The target is a bacterial protein containing a transposase InsH N-terminal domain, and the sequence here may be only one domain of it. The binder is a 112-residue nanobody, numbered sequentially along its chain. All structures and binding effects below are inferred by computation, not observed.

Target: MVFGGKLNRQNRWVILAELIPWDKVEEKYAALFVTNNGRPALPVRVALGALIIKEKSKLPDEELVEYIRESPYLQYFLGYEGYKDELPFDPSMMVHFRKRLSGNILKEINALIIEKNKADDEGRELCT

Starting design: EVQLVESGGGLVQAGGSLRLSCVASGIDSRLVYVAWYRQPPGNERDWVATIARRKTYYADSVKGRFTVSRDNAKNTLYLQMNSLEPEDTATYYCWDFIFDIWGQGTLVTVSS

Structure prediction before any mutation:
Amino acid sequence: MVFGGKLNRQNRWVILAELIPWDKVEEKYAALFVTNNGRPALPVRVALGALIIKEKSKLPDEELVEYIRESPYLQYFLGYEGYKDELPFDPSMMVHFRKRLSGNILKEINALIIEKNKADDEGRELCT
Amino acid sequence: EVQLVESGGGLVQAGGSLRLSCVASGIDSRLVYVAWYRQPPGNERDWVATIARRKTYYADSVKGRFTVSRDNAKNTLYLQMNSLEPEDTATYYCWDFIFDIWGQGTLVTVSS
């Protein structure tokens, strides 16, 4: 049970995390996160989730990483299985995330959310 | 782009019922993760209800009296409000969390 099952299921970040097709997202963008200095590369969900949190919170990069450190809900959104009282990454990494994930990436994520939920609705019909 | 337009507000007596509508427009519009908020006169916006795909959530103050629903064919979100109380008087807004857009609001006044 992630986070010991204590997260409020009504929390907006928990809900949003369940709407995003993370496996399709990781398949689509995995090649962008092969690191030159090797090890370890951050998961796609961490980098992309940080960009989504940035867009919705409007926080400066340094405040963003502190916000994530303080919030088990944001850590759940990034794919953590339990709370860690530490920065998710150095704030300077946000510059690298923006460079690797093009300026339209958030629109692409929104489109994938819509596609997934359209397919799930049609799954009542498409289970044929 | 995506736009939200609320309608159905008005004056209703306490104990009465009212149904609000929120129509989404735009080529890529789809009501996947949407909510109703309300702003009582002189106060901040309060969360009322959420629908995310097939799940619904309600604030304790409206649970059992309000029902949120969605018609995907019409891209419309509904809020059915029953057993209205004067404290339900507010401007009601719909909000799409995916696109981060708000509607203009529709006023509901509940008279005693």

The nanobody sits on a mostly helical surface. In CDR1, R30 and V32 rest on target I114, with V32 also reaching target L19 and N117, while Y33 covers target R12, I15 and L19. In CDR2, R53 forms a salt bridge with target D120, and Y57 lies against target Q10 and I15. In CDR3, F97 contacts target R12, L16 and K56, I98 and F99 lie along the target helix bearing N110, and D100 pairs with target K56.

## Trial 1: Y58->R

Y58, in CDR2, only grazes target Q10. Swapping it for arginine leaves the modelled interface about as good as before. R58 is just as peripheral, which probably explains the tolerance. Elsewhere, binder Y33 gains contacts with target R12 and L16, and binder R70 pairs with target D121, to no net benefit. The starting design remains the running best.

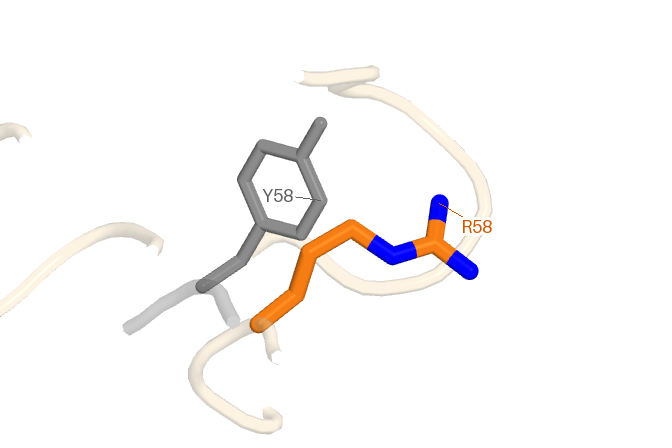
Y58->R, with no target residue near enough to draw; close-ups show the old side chain in gray, the new one in orange and target residues in blue. Throughout, dashed lines are the polar contacts of just the one model drawn; some don't hold up in repeat predictions, and the text doesn't count them.

## Trial 2: V32->I

V32, in CDR1, touches target L19, I114 and N117, and isoleucine adds one carbon. The predicted effect is neutral, and the swap is not kept. I32 holds on to L19 and N117, but both it and binder F99 lose target I114. The extra bulk seems to rearrange the packing without improving it.

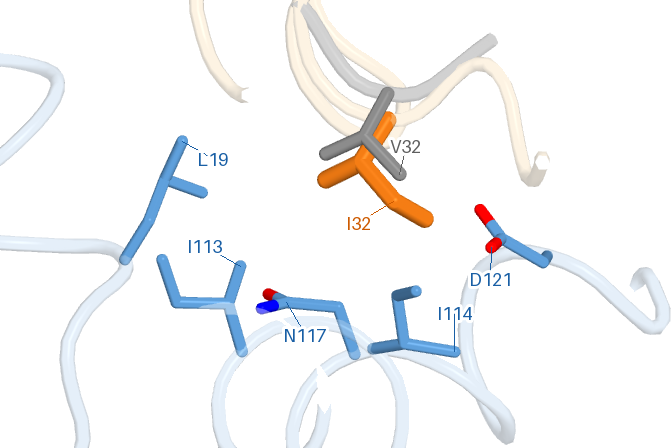
V32->I beside target L19, I113, I114, N117 and D121.

## Trial 3: R54->K/I98->S

R54, in CDR2, brushes target D120, while I98, in CDR3, lies against target N110 and I113. The pair is expected to hurt badly and is discarded. No reliable pose emerges. Lysine preserves the charge at 54, so the loss of a hydrophobic side chain at 98 is the likelier cause, though neither swap is tested alone.

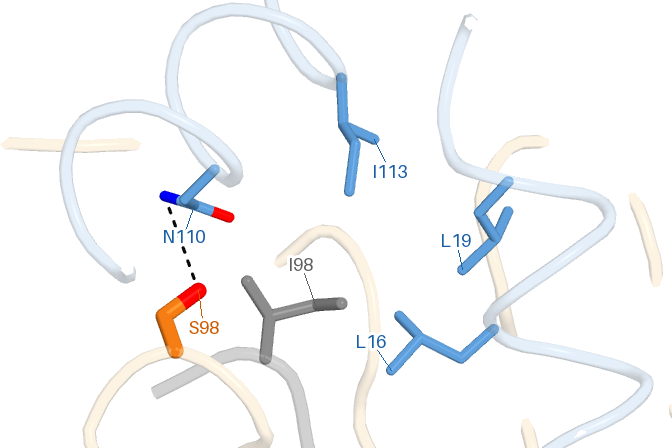
I98->S with target L16, L19, N110 and I113.

## Trial 4: D100->G

D100, in CDR3, forms a salt bridge with target K56. With glycine there, the modelled interface deteriorates sharply, and the nanobody can no longer be placed with confidence. Glycine removes the negative charge and makes the backbone more flexible, either of which could unsettle the loop. D100 stays.

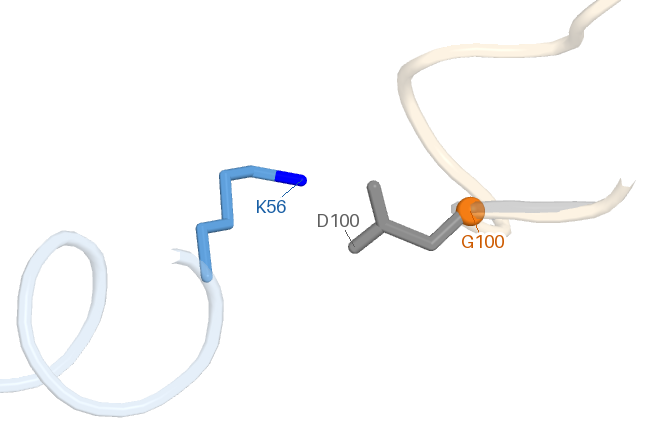
D100->G near target K56, with the variant laid onto the earlier design's pose.

## Trial 5: V32->L/D100->Y

These swaps alter the contact of V32 with target L19, I114 and N117 and the pairing of D100 with target K56. The predicted effect is strongly negative, with no dependable pose, and neither is kept. Given trial 4, losing the aspartate could be enough, so little can be concluded about leucine at 32.

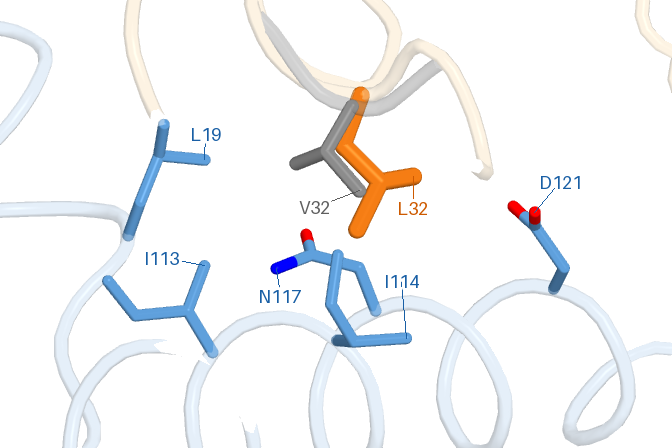
V32->L among target L19, I113, I114, N117 and D121, with the variant laid onto the earlier design's pose.

## Trial 6: D28->G/Y33->F

Both positions are in CDR1, where D28 skims target I114 and Y33 covers target R12, I15 and L19. The modelled interface improves, making this the running best. G28 remains marginal, F33 adds target L16 to the tyrosine's contacts, and binder R54 gains a salt bridge with target D121. A ring without a hydroxyl plausibly suits this largely hydrophobic patch, but the credit cannot be divided between the swaps.

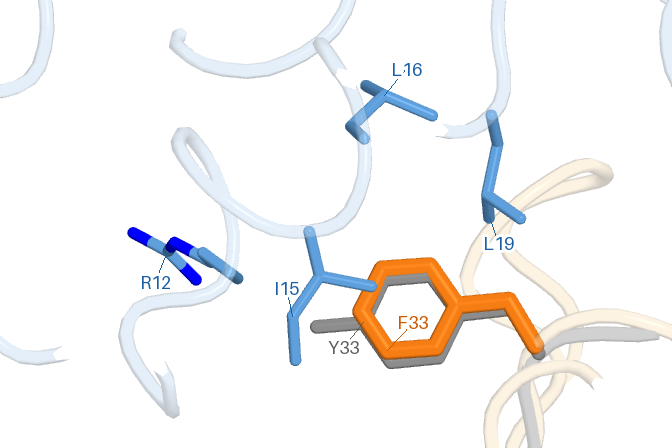
Y33->F against target R12, I15, L16 and L19.

## Trial 7: Y57->A

The ring of Y57, in CDR2, rests on target Q10 and I15. Cutting it back to alanine is expected to hurt severely, and the model finds no convincing pose. A methyl group presumably cannot span the target's loop and the adjoining helix as the ring does. The tyrosine is retained.

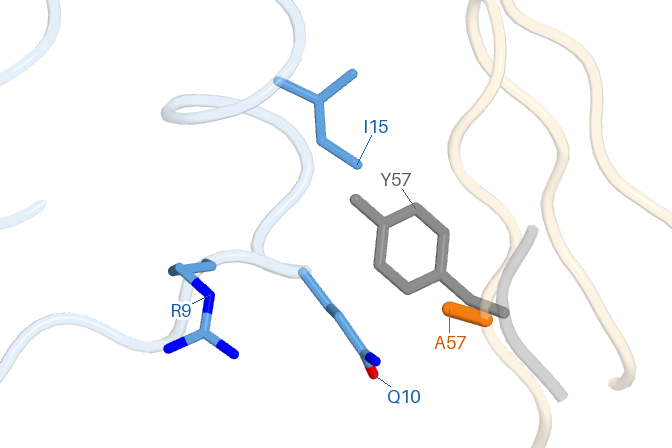
Y57->A facing target R9, Q10 and I15.

## Trial 8: R53->G

R53, in CDR2, touches target L19, hydrogen-bonds to target N117 and pairs with target D120, while lying close to the positive target K116. The predicted effect of glycine is positive, and the variant becomes the running best. G53 only brushes L19 and N117, and the salt bridge from binder D100 to target K56 also drops out. Relief of charge repulsion or crowding may outweigh these losses, or glycine may simply suit the turn.

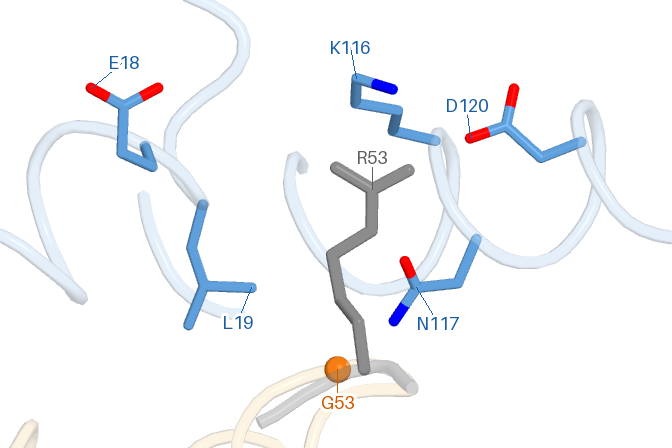
R53->G near target E18, L19, K116, N117 and D120.

## Trial 9: A52->M/F99->M

A52, in CDR2, lightly touches target I15 and L19. F99, in CDR3, now lies across target L106, K107 and N110. With methionine at both, the modelled interface deteriorates greatly, and the pair is dropped. No trustworthy pose remains. A long side chain may not fit at 52, or 99 may need its flat ring.

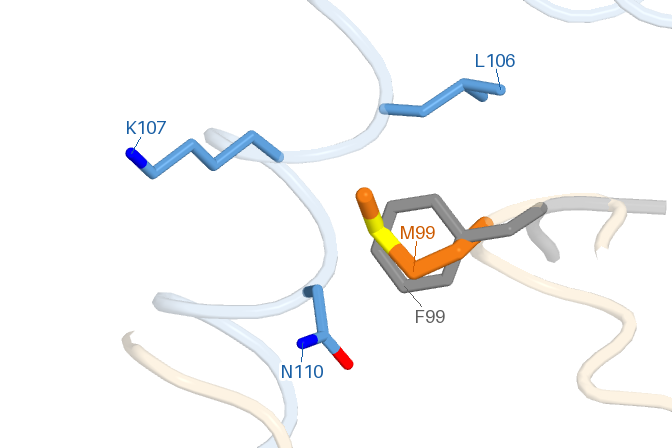
F99->M with target L106, K107 and N110.

## Trial 10: G28->D/Y58->R

G28 makes a glancing contact with target N110, as Y58 does with target Q10. The swaps are expected to make little difference, and the running best stands. The restored D28 has no stable partner, and R58 still just grazes Q10. Both seem too peripheral for these changes of charge to matter.

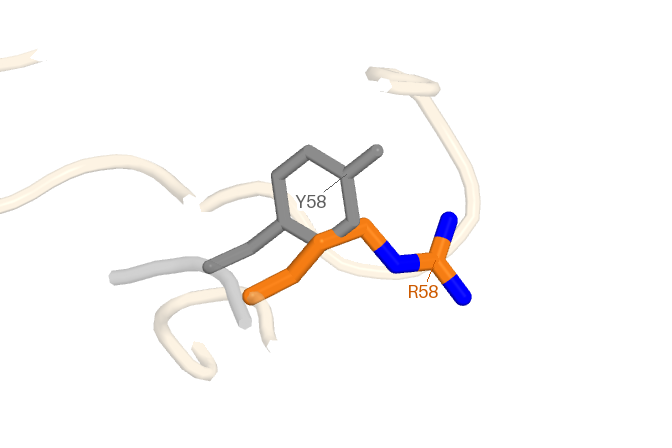
Y58->R, with no target residue within drawing range.

## Trial 11: I27->E/G28->D

Two acids enter CDR1, replacing I27, which has no lasting target contact, and G28, which skims target N110. The modelled interface is essentially no better or worse, so neither is carried forward. E27 finds no partner. D28 forms a salt bridge with target K107, while binder I98 loses target L16. An exposed ion pair may be worth little, or the two changes in contact may cancel.

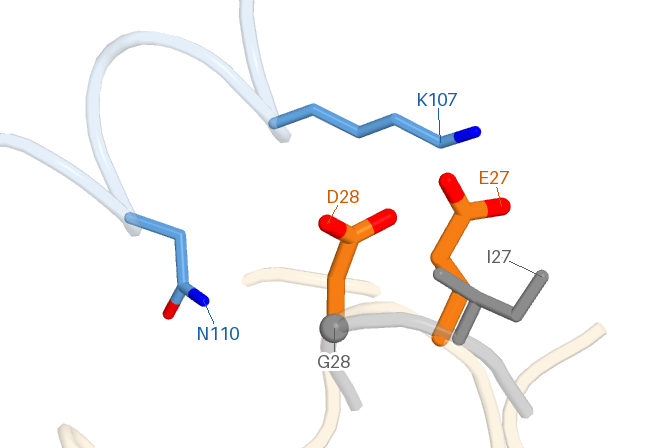
I27->E/G28->D near target K107 and N110.

## Trial 12: G28->D/W95->S

G28 again starts from its faint contact with target N110, and W95, at the base of CDR3, brushes target R12. This combination is expected to help and becomes the running best. Neither new residue contacts the target consistently, but binder D100 regains its salt bridge with target K56. Removing the bulky tryptophan may let CDR3 settle. G28->D brought no gain in two other pairings, which points toward W95->S without isolating it.

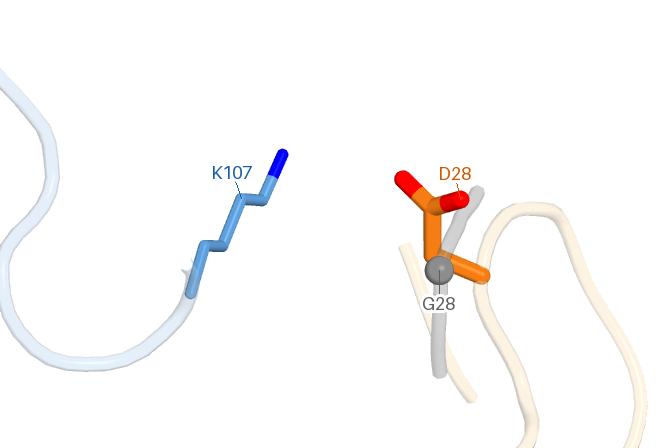
G28->D near target K107.

## Trial 13: Y58->Q/I98->M

Y58 now hydrogen-bonds through its backbone to target Q10, and I98 rests on target L16 and L106. The predicted effect is negligible, and the swaps are not adopted. Q58 keeps the backbone bond. M98 retains L106 but loses L16, and binder Y57 slips off target Q10. Methionine appears to be a passable hydrophobic substitute at 98.

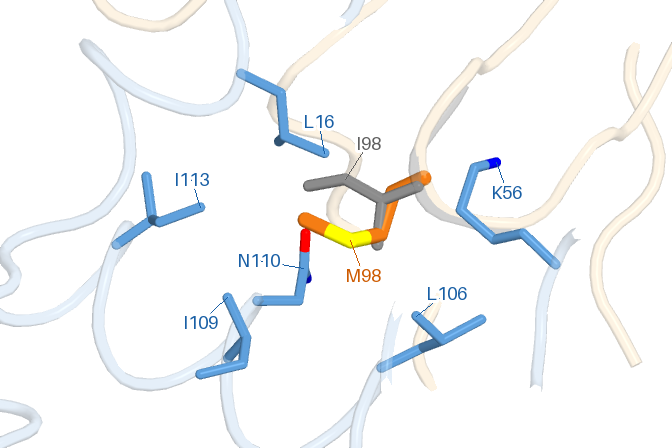
I98->M amid target L16, K56, L106, I109, N110 and I113.

## Trial 14: D100->Q

Glutamine replaces the aspartate paired with target K56, keeping polarity but removing charge. The modelled interface deteriorates heavily, so D100 stays. Q100 still touches K56 and hydrogen-bonds to its backbone, but binder R30 loses target N110 and I114, and binder V32 shifts from target I113 to N117. A neutral amide apparently cannot stand in for the acid. Since trial 8 improved while losing the salt bridge, aspartate may also help shape the loop.

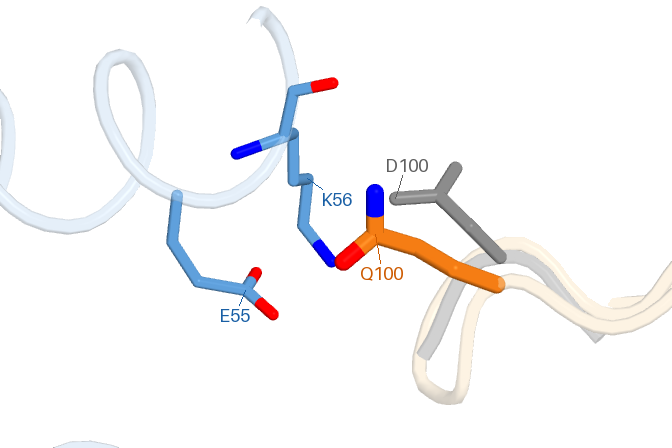
D100->Q beside target E55 and K56.

## Trial 15: A52->M/F99->Q

A52 sits at the edge of target I15 and L19, and F99 covers target L106, K107 and N110. The predicted effect is very negative, no credible pose is found, and the running best is unchanged. Glutamine gives up the aromatic surface at 99, but because A52->M also appears in trial 9, it could account for both results.

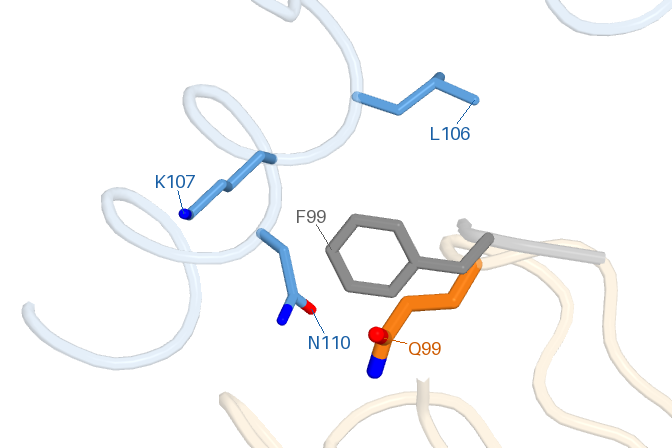
F99->Q with target L106, K107 and N110.

## Trial 16: D28->A

D28 has no persistent target contact in the running best. Alanine here is expected to hurt and is not kept. A28 has no partner either, but binder R30 and Y58 lose their backbone hydrogen bonds to target N110 and Q10, respectively, and binder V32 moves from target I113 toward L19 and N117. Direct contacts do not explain the result; an effect on the shape of CDR1 is possible.

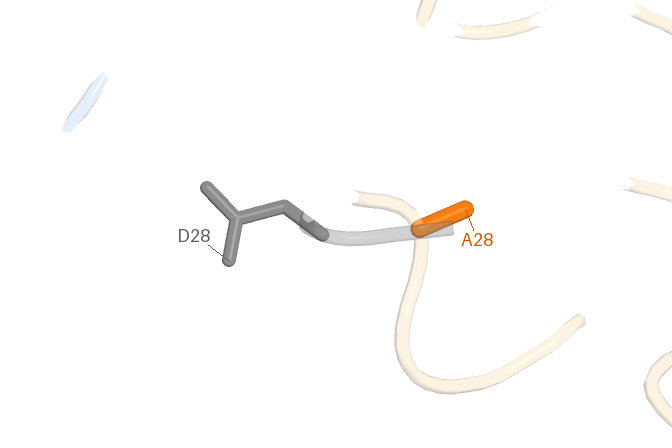
D28->A with the old binder laid onto the new pose and no target residue close enough to draw.

## Trial 17: Y58->V

Valine replaces the tyrosine whose backbone bonds to target Q10. The predicted effect is negative, and Y58 is retained. V58 loses steady contact, binder F97 leaves target W13, and binder R30 shifts from target N110 toward N117 and K118. Arginine and glutamine were tolerated here, so valine's short, branched shape is a likelier problem than the missing ring.

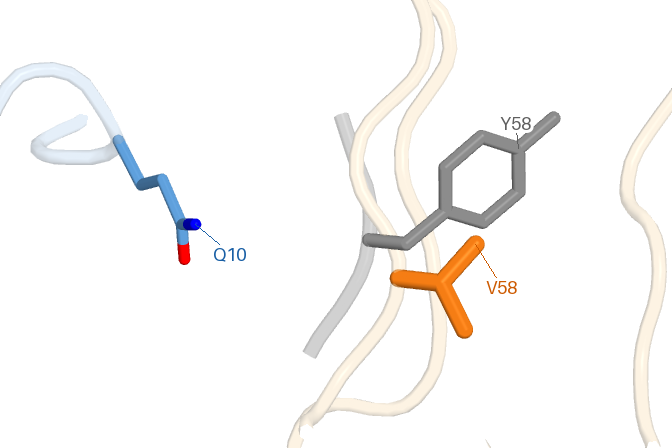
Y58->V next to target Q10.

## The final design and what the target wants

The best design overall comes from trial 12. It carries Y33->F/R53->G/W95->S, with position 28 back at its original aspartate. Its interface is modelled with confidence and is predicted to be far better than the starting one.

Final design: EVQLVESGGGLVQAGGSLRLSCVASGIDSRLVFVAWYRQPPGNERDWVATIAGRKTYYADSVKGRFTVSRDNAKNTLYLQMNSLEPEDTATYYCSDFIFDIWGQGTLVTVSS

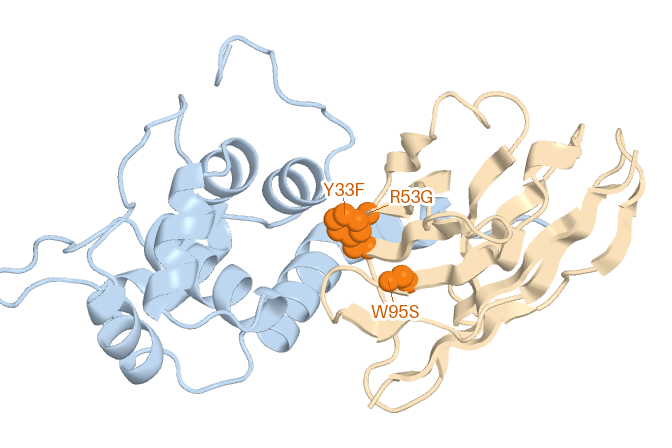
The final complex, with the target in pale blue, the binder in pale orange and side chains that differ from the start as orange spheres.

The predictions favor aromatic cover over the target's first contact helix and the loop before it: binder F33 on target R12, I15, L16 and L19, binder F97 on target R12, W13 and L16, and binder Y57 on target Q10 and I15, next to framework W47. Along the helix bearing target L106 to I114, they favor hydrophobic side chains at binder positions 32, 98 and 99, with no gain from enlarging V32. Binder R30 and F97 add backbone hydrogen bonds to target N110 and K56, respectively, although neither was varied.

Aspartate at binder position 100, facing target K56, is the most consistent preference. The models also favor glycine over arginine at 53, probably serine over tryptophan at 95, and aspartate over alanine at 28. They argue against removing the acid at 100, truncating Y57 or placing valine at 58. Serine at 98, methionine at 52 and replacements for F99 are also suspect, though each appeared only in a paired swap. New salt bridges at the rim bring no dependable predicted gain.